Editing a minibinder against a bacterial amidase

Target, an N-acetylmuramoyl-L-alanine amidase from Bacillota: MTVELLPVNPYSRPGIPLEQVNGIVIHYVGNPGTTAAQNHSYFENLAQTGETYASSHFLVGLEGEIIQNVPLDEIAYCSNQRNEDTISIECCHPDDSGAFNQATYDSLVQLTRWLMEAYDLDTDQVIRHYDVTGKICPKSFVENPEEWEQFLKDLEQ

Starting binder, a 68-residue miniprotein: QKFLGLDLDEIYEEAKNLSEEELEELIEYYGEEYAKQQEGYSEEEKARARRFAMRVLRAHIRLKKAAQ

Modelled complex:
């Protein structure tokens, strides 16, 4: 895991305290074939472009690499009304199906379990962006509910 | 380009020359507007939403001023 914090800025790292962690929200980046470093640069560039409000605490890349963008005691702009009480993870995916390859999936499971232990969370507190807003995110876990259920089971093992 | 249903950059333009008292009134106004938009929320959830929107607004205005 590499810690590469975004500069404090209005669009991707506002410096607002995260006072309580009641859950973890799973996302996909929605840009097939992009790396964790490329998505980190996108969040960083928002400081200059201001084109949208977006960031995650973590990125999990196509090789299973993990980048931390935002301190765990600050909010990220990823999960709408749940920004104020959740940690967010954005996962890269190789193609338009949104399915995670094995390296990404294994790192996602490992990272999520680590966060669950750190914050004393149960699997029912691990949710998709879909569960917050109905957005099809992460696409493969929404379109294939059995994959989502398998992911939750893997968090218990 | 809206965030929380609010145009934060436009609100900054409205806010940048206000007194501290006027600024707090503006932030409270927009926090309440966001809370009202949360249909189906309990009064406690709306209070959380209002407070969150106000924190976002304060951070945005402060950071935009610092970038001037």

The site consists mostly of target loops. The binder's third helix lies across the stretch from target Val8 to Glu19 and also reaches target Tyr53, Ile75 and Glu84. Near the binder's N-terminus, its Phe3, Leu8 and Asp9 meet the target's Tyr11, Tyr53 and Tyr77.

Every verdict on binding here comes from a computed assessment of a predicted structure, with nothing measured. Each mutant is made from, and compared with, the best design so far, called the template. Edits always refer to binder residues.

1. Q: What happens with Phe52Tyr/His60Phe, both in the third helix? A: Predicted affinity rises sharply. Binder Tyr52 keeps the phenylalanine's packing against target Ile75 and Glu84, and now also rests on target Asn83 and hydrogen-bonds to it. Binder Phe60 meets target Pro10, Tyr11 and Tyr53, as histidine did, but a less polar ring plausibly suits these neighbours better. Binder Arg51 also gains a salt bridge to target Glu19. The credit cannot be divided between the edits, and both pass into the template.

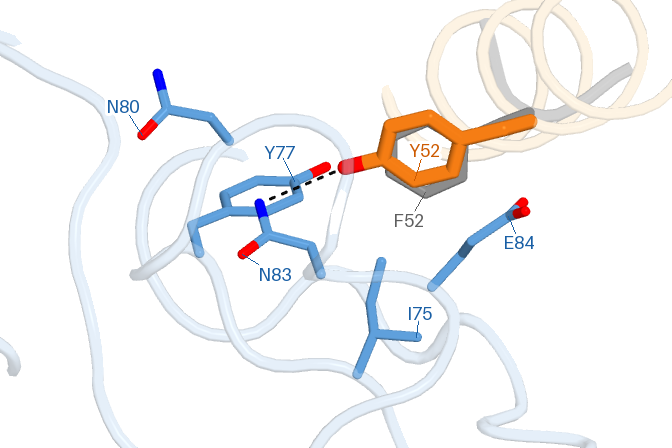
Phe52Tyr near target Ile75, Asn83 and Glu84, with the old side chain in gray, the new one in orange and target residues in blue. In every panel, a dashed line is a polar contact in that particular model; the text goes by what most predictions agree on, which may be fewer bonds.

2. Q: How does Arg48Glu/Tyr52Gln, in the same helix, compare? A: Predicted affinity falls a long way, and the mutant cannot be placed reliably on the target. In the template, binder Arg48 only grazes target Glu84, while Tyr52 packs against that residue and bonds to target Asn83. Glutamate could bring like charges together, and glutamine removes the ring, but this pair alone cannot show which matters.

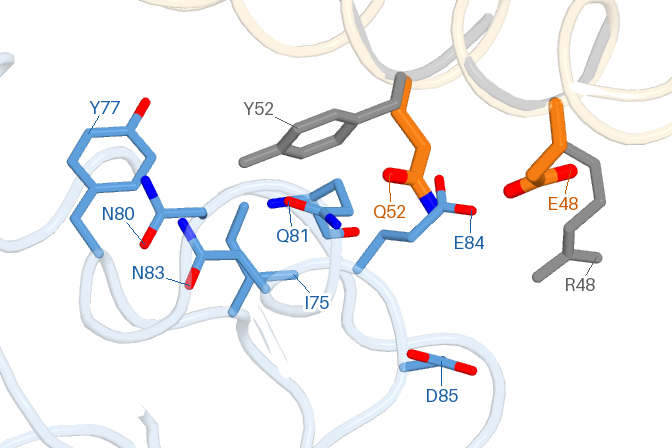
Arg48Glu/Tyr52Gln laid onto the template's pose, near target Ile75, Asn83, Glu84 and Asp85.

3. Q: What does Phe60Met do on its own? A: It brings a steep fall in predicted affinity, with no dependable docking. Methionine is hydrophobic too, but it is flexible and lacks the flat face that binder Phe60 presents to target Pro10, Tyr11 and Tyr53. Since proline and tyrosine pack well against aromatic rings, the likely lesson is that shape matters here as well as hydrophobicity.

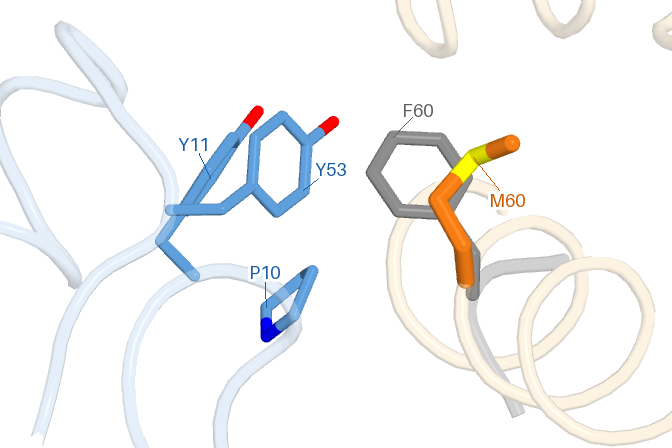
Phe60Met beside target Pro10, Tyr11 and Tyr53.

4. Q: And Tyr52Gln by itself? A: Predicted affinity falls heavily, and the model settles on no trustworthy arrangement. Glutamine can form hydrogen bonds, but it apparently cannot replace a ring that lies against target Ile75, Asn83 and Glu84 while holding a hydroxyl in place. This edit is enough to account for mutant 2, leaving the effect of Arg48Glu unknown.

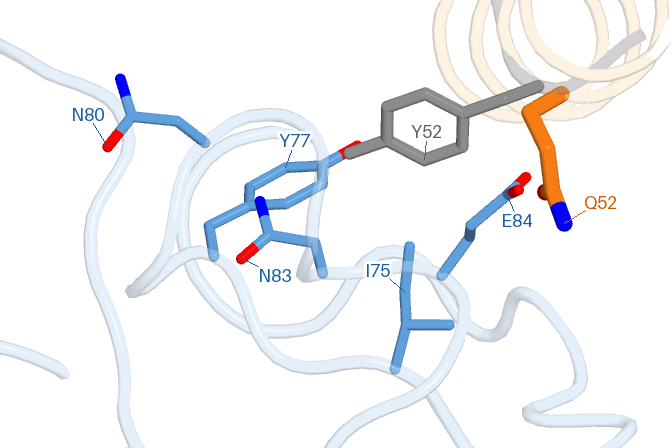
Tyr52Gln laid onto the template's pose, near target Ile75, Asn83 and Glu84.

5. Q: What comes of Tyr41Trp, in the loop before the third helix? A: Predicted affinity rises clearly. Binder Tyr41 only brushes target Gln81, whereas tryptophan packs against it, probably because the larger ring system spans the gap. Elsewhere, binder Arg55 gains a salt bridge to target Glu84, and binder Tyr52 loses touch with target Ile75. Trp41 joins Tyr52 and Phe60 in the template.

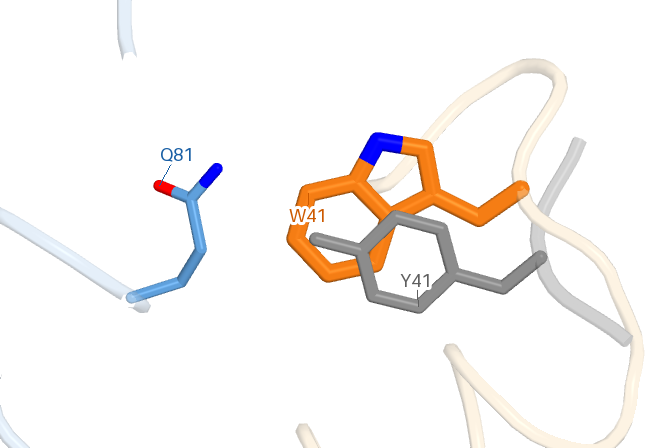
Tyr41Trp next to target Gln81.

6. Q: How does Phe3Tyr/Trp41Ser, a pair of loop edits, fare? A: The result is a large fall in predicted affinity. Binder Tyr3 still packs on target Tyr53 and Tyr77 and adds a hydrogen bond to target Asn83, while the small Ser41 loses hold of target Gln81. Among other shifts, binder Tyr52 gives up Asn83 and binder Arg55 leaves target Ile16. The new hydroxyl may compete with Tyr52 for the same partner, though its effect cannot be separated from the loss of tryptophan.

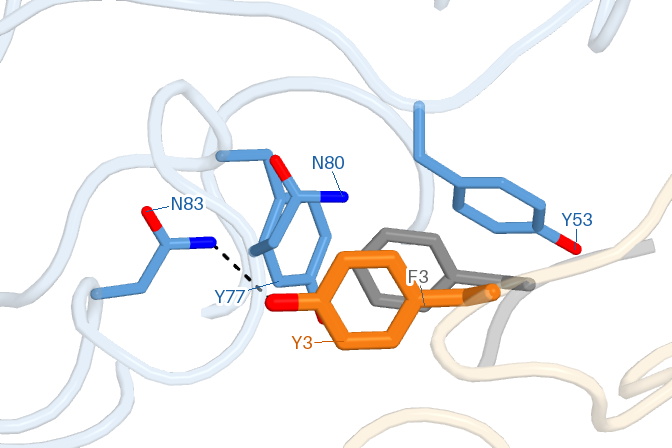
Phe3Tyr among target Tyr53, Tyr77, Asn80 and Asn83.

7. Q: What about Leu8Arg/Tyr34Thr, in the first and second helices? A: Predicted affinity falls substantially. Binder Arg8 keeps the leucine's contact with target Tyr53 and hydrogen-bonds to target Tyr77, but binder Phe3 moves off both tyrosines and onto target Asn80. Thr34 loses the tyrosine's faint contact with target Gln81. The arginine may disrupt an aromatic cluster worth more than its new bond, although either edit could be responsible.

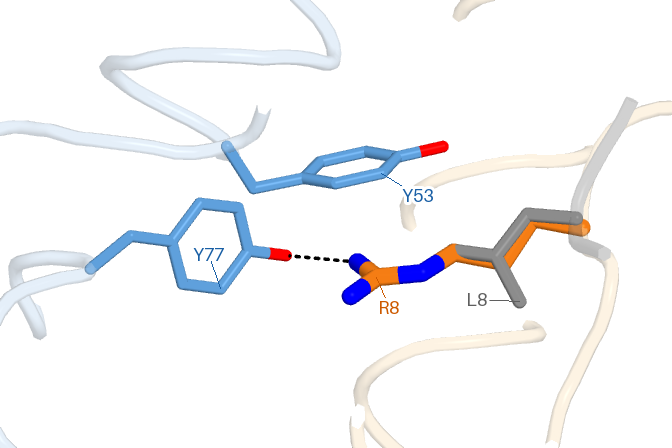
Leu8Arg beside target Tyr53 and Tyr77.

8. Q: Where does Trp41Ser/Tyr52Lys lead? A: To a severe fall in predicted affinity, with the binder docked differently. Binder Ser41 has no stable partner, and Lys52 leaves target Asn83 and Glu84 for a salt bridge with target Asp120 and a hydrogen bond to the backbone of target Ala118. Removing both rings probably leaves too little to hold this side of the original interface.

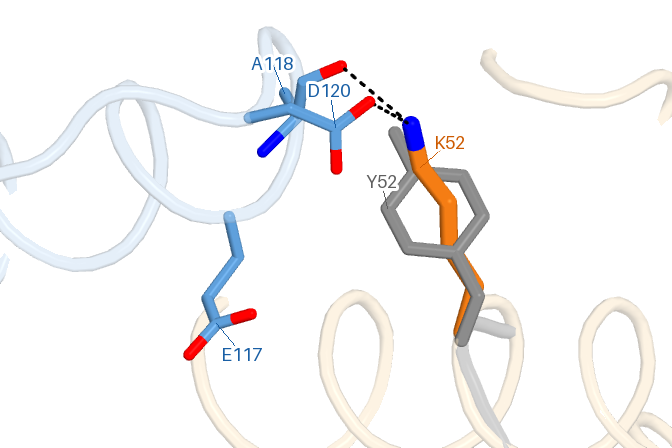
Tyr52Lys with the old binder laid onto the new pose, near target Glu117, Ala118 and Asp120.

9. Q: What is the effect of Asp9Glu/Arg55Gln, in the first and third helices? A: Predicted affinity stays about level, so the template is unchanged. Binder Glu9 preserves the aspartate's hydrogen bond to target Tyr11. Gln55 still packs on target Ile16 but loses the arginine's salt bridges to target Glu19 and Glu84 and its bond to the backbone of target Pro17. Binder Tyr52 regains target Ile75. The arginine's polar links seem dispensable here, unless the other changes compensate.

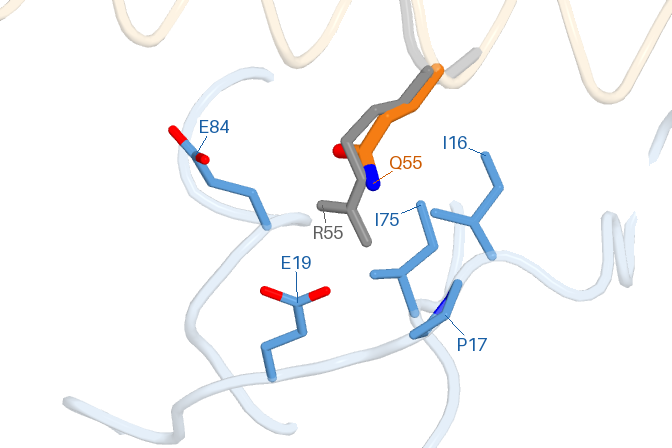
Arg55Gln near target Ile16, Pro17, Glu19 and Glu84.

10. Q: How does the design respond to Tyr34Ala/Leu63Phe, in the second and third helices? A: Predicted affinity falls steeply, and no reliable complex emerges. In the template, binder Leu63 nestles against target Val8, Asn9, Pro10 and Pro14, where a larger, rigid ring may not fit. Binder Tyr34 has only marginal contact with target Gln81, but it could support the binder's fold, and it is also replaced in mutant 7. Neither edit can be blamed alone.

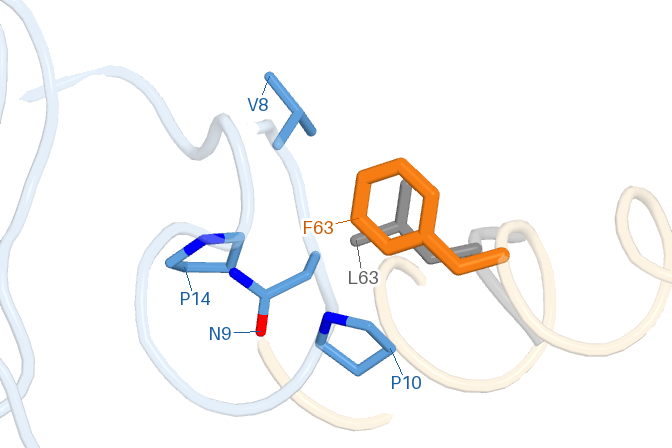
Leu63Phe beside target Val8, Asn9, Pro10 and Pro14.

11. Q: What does Ala53Phe, in the third helix, change? A: Predicted affinity falls, though less than drastically. Neither alanine nor phenylalanine at binder position 53 holds a contact with the target. Binder Arg55 loses its salt bridge to target Glu84, while binder Gln1 picks up target Glu51 and Thr52, and binder Leu4 reaches target Asn80. The added bulk may shift the binder's own packing, but the contacts offer no direct explanation.

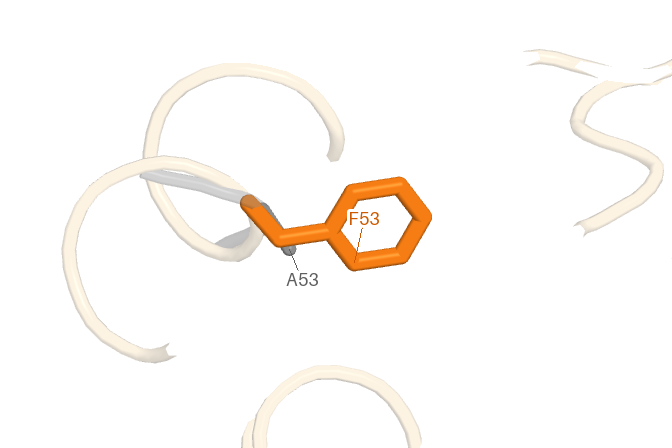
Ala53Phe, with no target residue close enough to be drawn.

12. Q: What follows from Phe60Tyr/Leu63Lys, about one helical turn apart? A: A large fall in predicted affinity follows, and the binder's placement becomes uncertain. In the template, both binder residues pack around target Pro10, with Phe60 extending to target Tyr11 and Tyr53, and Leu63 to target Val8 and Pro14. Burying a hydroxyl or a charge against this mostly nonpolar surface is probably costly, though their separate effects are unknown.

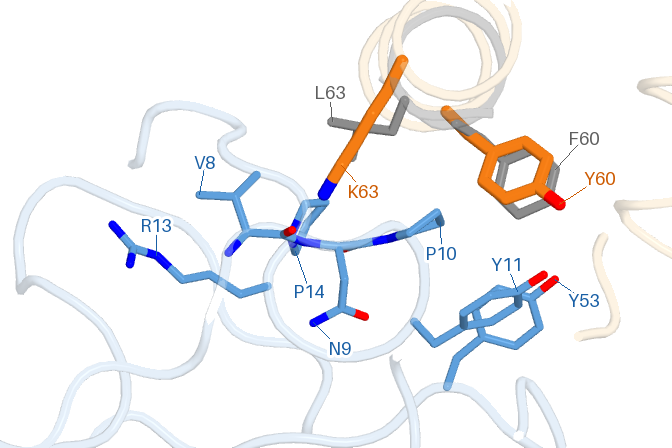
Phe60Tyr/Leu63Lys laid onto the template's pose, near target Val8, Pro10, Tyr11, Pro14 and Tyr53.

13. Q: How does Gln1Glu/Arg55Val, at the N-terminus and in the third helix, turn out? A: Predicted affinity falls sharply. Binder Gln1 skims target Tyr53, whereas Glu1 lies against target Glu51, a like charge. Val55 keeps target Ile16 but loses the links to target Pro17, Glu19 and Glu84. Mutant 9 loses those too at little net cost, so they are unlikely to be the whole story. Charge repulsion or valine's poor fit to a helix may contribute.

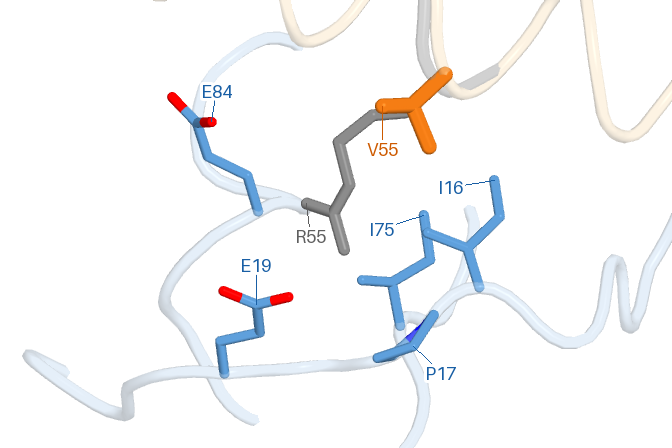
Arg55Val near target Ile16, Pro17, Glu19 and Glu84.

14. Q: What happens with Lys2Arg, in the N-terminal loop? A: Predicted affinity hardly moves. Both binder side chains are long and positive, and each only grazes target Tyr53, so the target probably has little means of telling them apart. The template keeps its lysine.

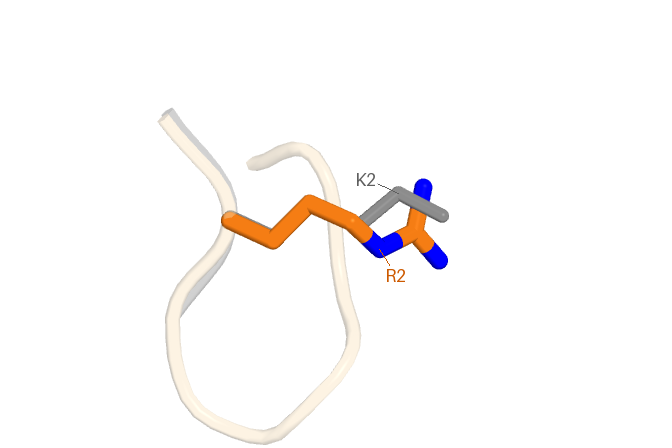
Lys2Arg, with no target residue near enough to be shown.

15. Q: And Tyr12Phe, in the first helix? A: There is no appreciable change in predicted affinity. Binder position 12 has no lasting contact with the target with or without the hydroxyl, and keeping the ring probably preserves its role in the fold. The edit is not carried forward.

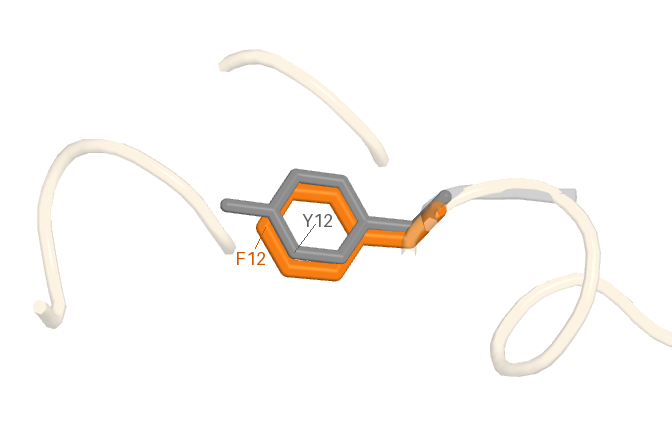
Tyr12Phe, with no target residue within drawing range.

16. Q: What results from Arg55Met/Lys64Val, both in the third helix? A: Predicted affinity falls by a wide margin. Binder Met55 retains target Ile16 without the arginine's polar links. Val64 still packs on target Pro10 but cannot make the lysine's hydrogen bond to target Tyr11, and binder Asp9 loses its bond to that tyrosine too. A new salt bridge from binder Arg48 to target Glu84 does not make up the difference. Given mutant 9, the loss of bonding to Tyr11 is a plausible cause, though a nonpolar residue at 55 may also hurt.

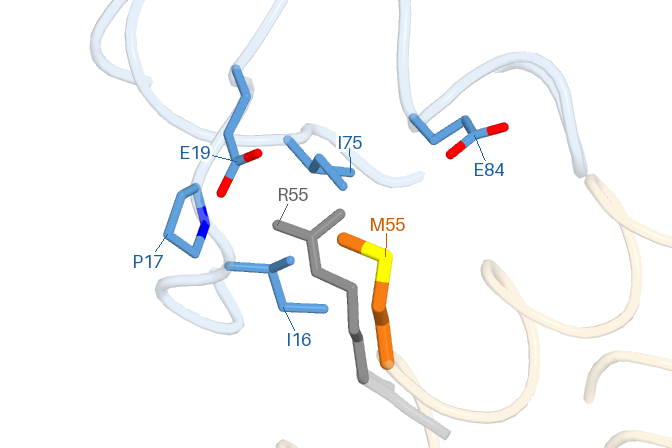
Arg55Met near target Ile16, Pro17, Glu19 and Glu84.

The best design overall is mutant 5, which carries Tyr41Trp/Phe52Tyr/His60Phe. Its predicted affinity is far above that of the starting binder, and its interface is modelled with confidence.

Final binder: QKFLGLDLDEIYEEAKNLSEEELEELIEYYGEEYAKQQEGWSEEEKARARRYAMRVLRAFIRLKKAAQ

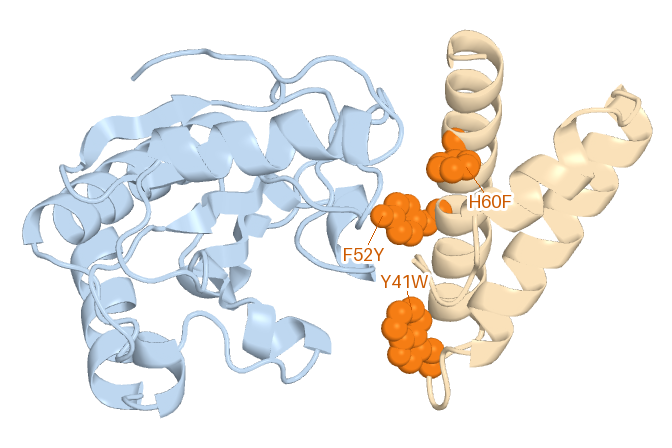
The whole final complex, with the target in pale blue, the binder in pale orange and the side chains that differ from the start as orange spheres.

For this target, the predictions favor well-placed rings on the binder: phenylalanine at 60 against target Pro10, Tyr11 and Tyr53, tyrosine at 52 to pack on and bond with target Asn83, and tryptophan at 41 against target Gln81. Single edits support each of these choices.

The evidence for the other positions comes from paired edits and is less certain. It favors keeping binder Leu63 on the target's proline-rich loop, and binder Phe3 and Leu8 at the target's tyrosines. It also favors hydrogen bonds to target Tyr11 from binder Lys64 and an acidic residue at 9. Binder position 55 appears to suit a long polar side chain that can pack on target Ile16, with arginine also reaching target Glu19 and Glu84.

The predictions argue against trading the rings at binder positions 52 and 60 for flexible chains, or adding bulk at 53, and more tentatively against shrinking 34 or 41 and placing a ring or charge at 63. They give little reason to make conservative swaps at 2 or 12, or to accept a new hydrogen bond at the expense of established packing.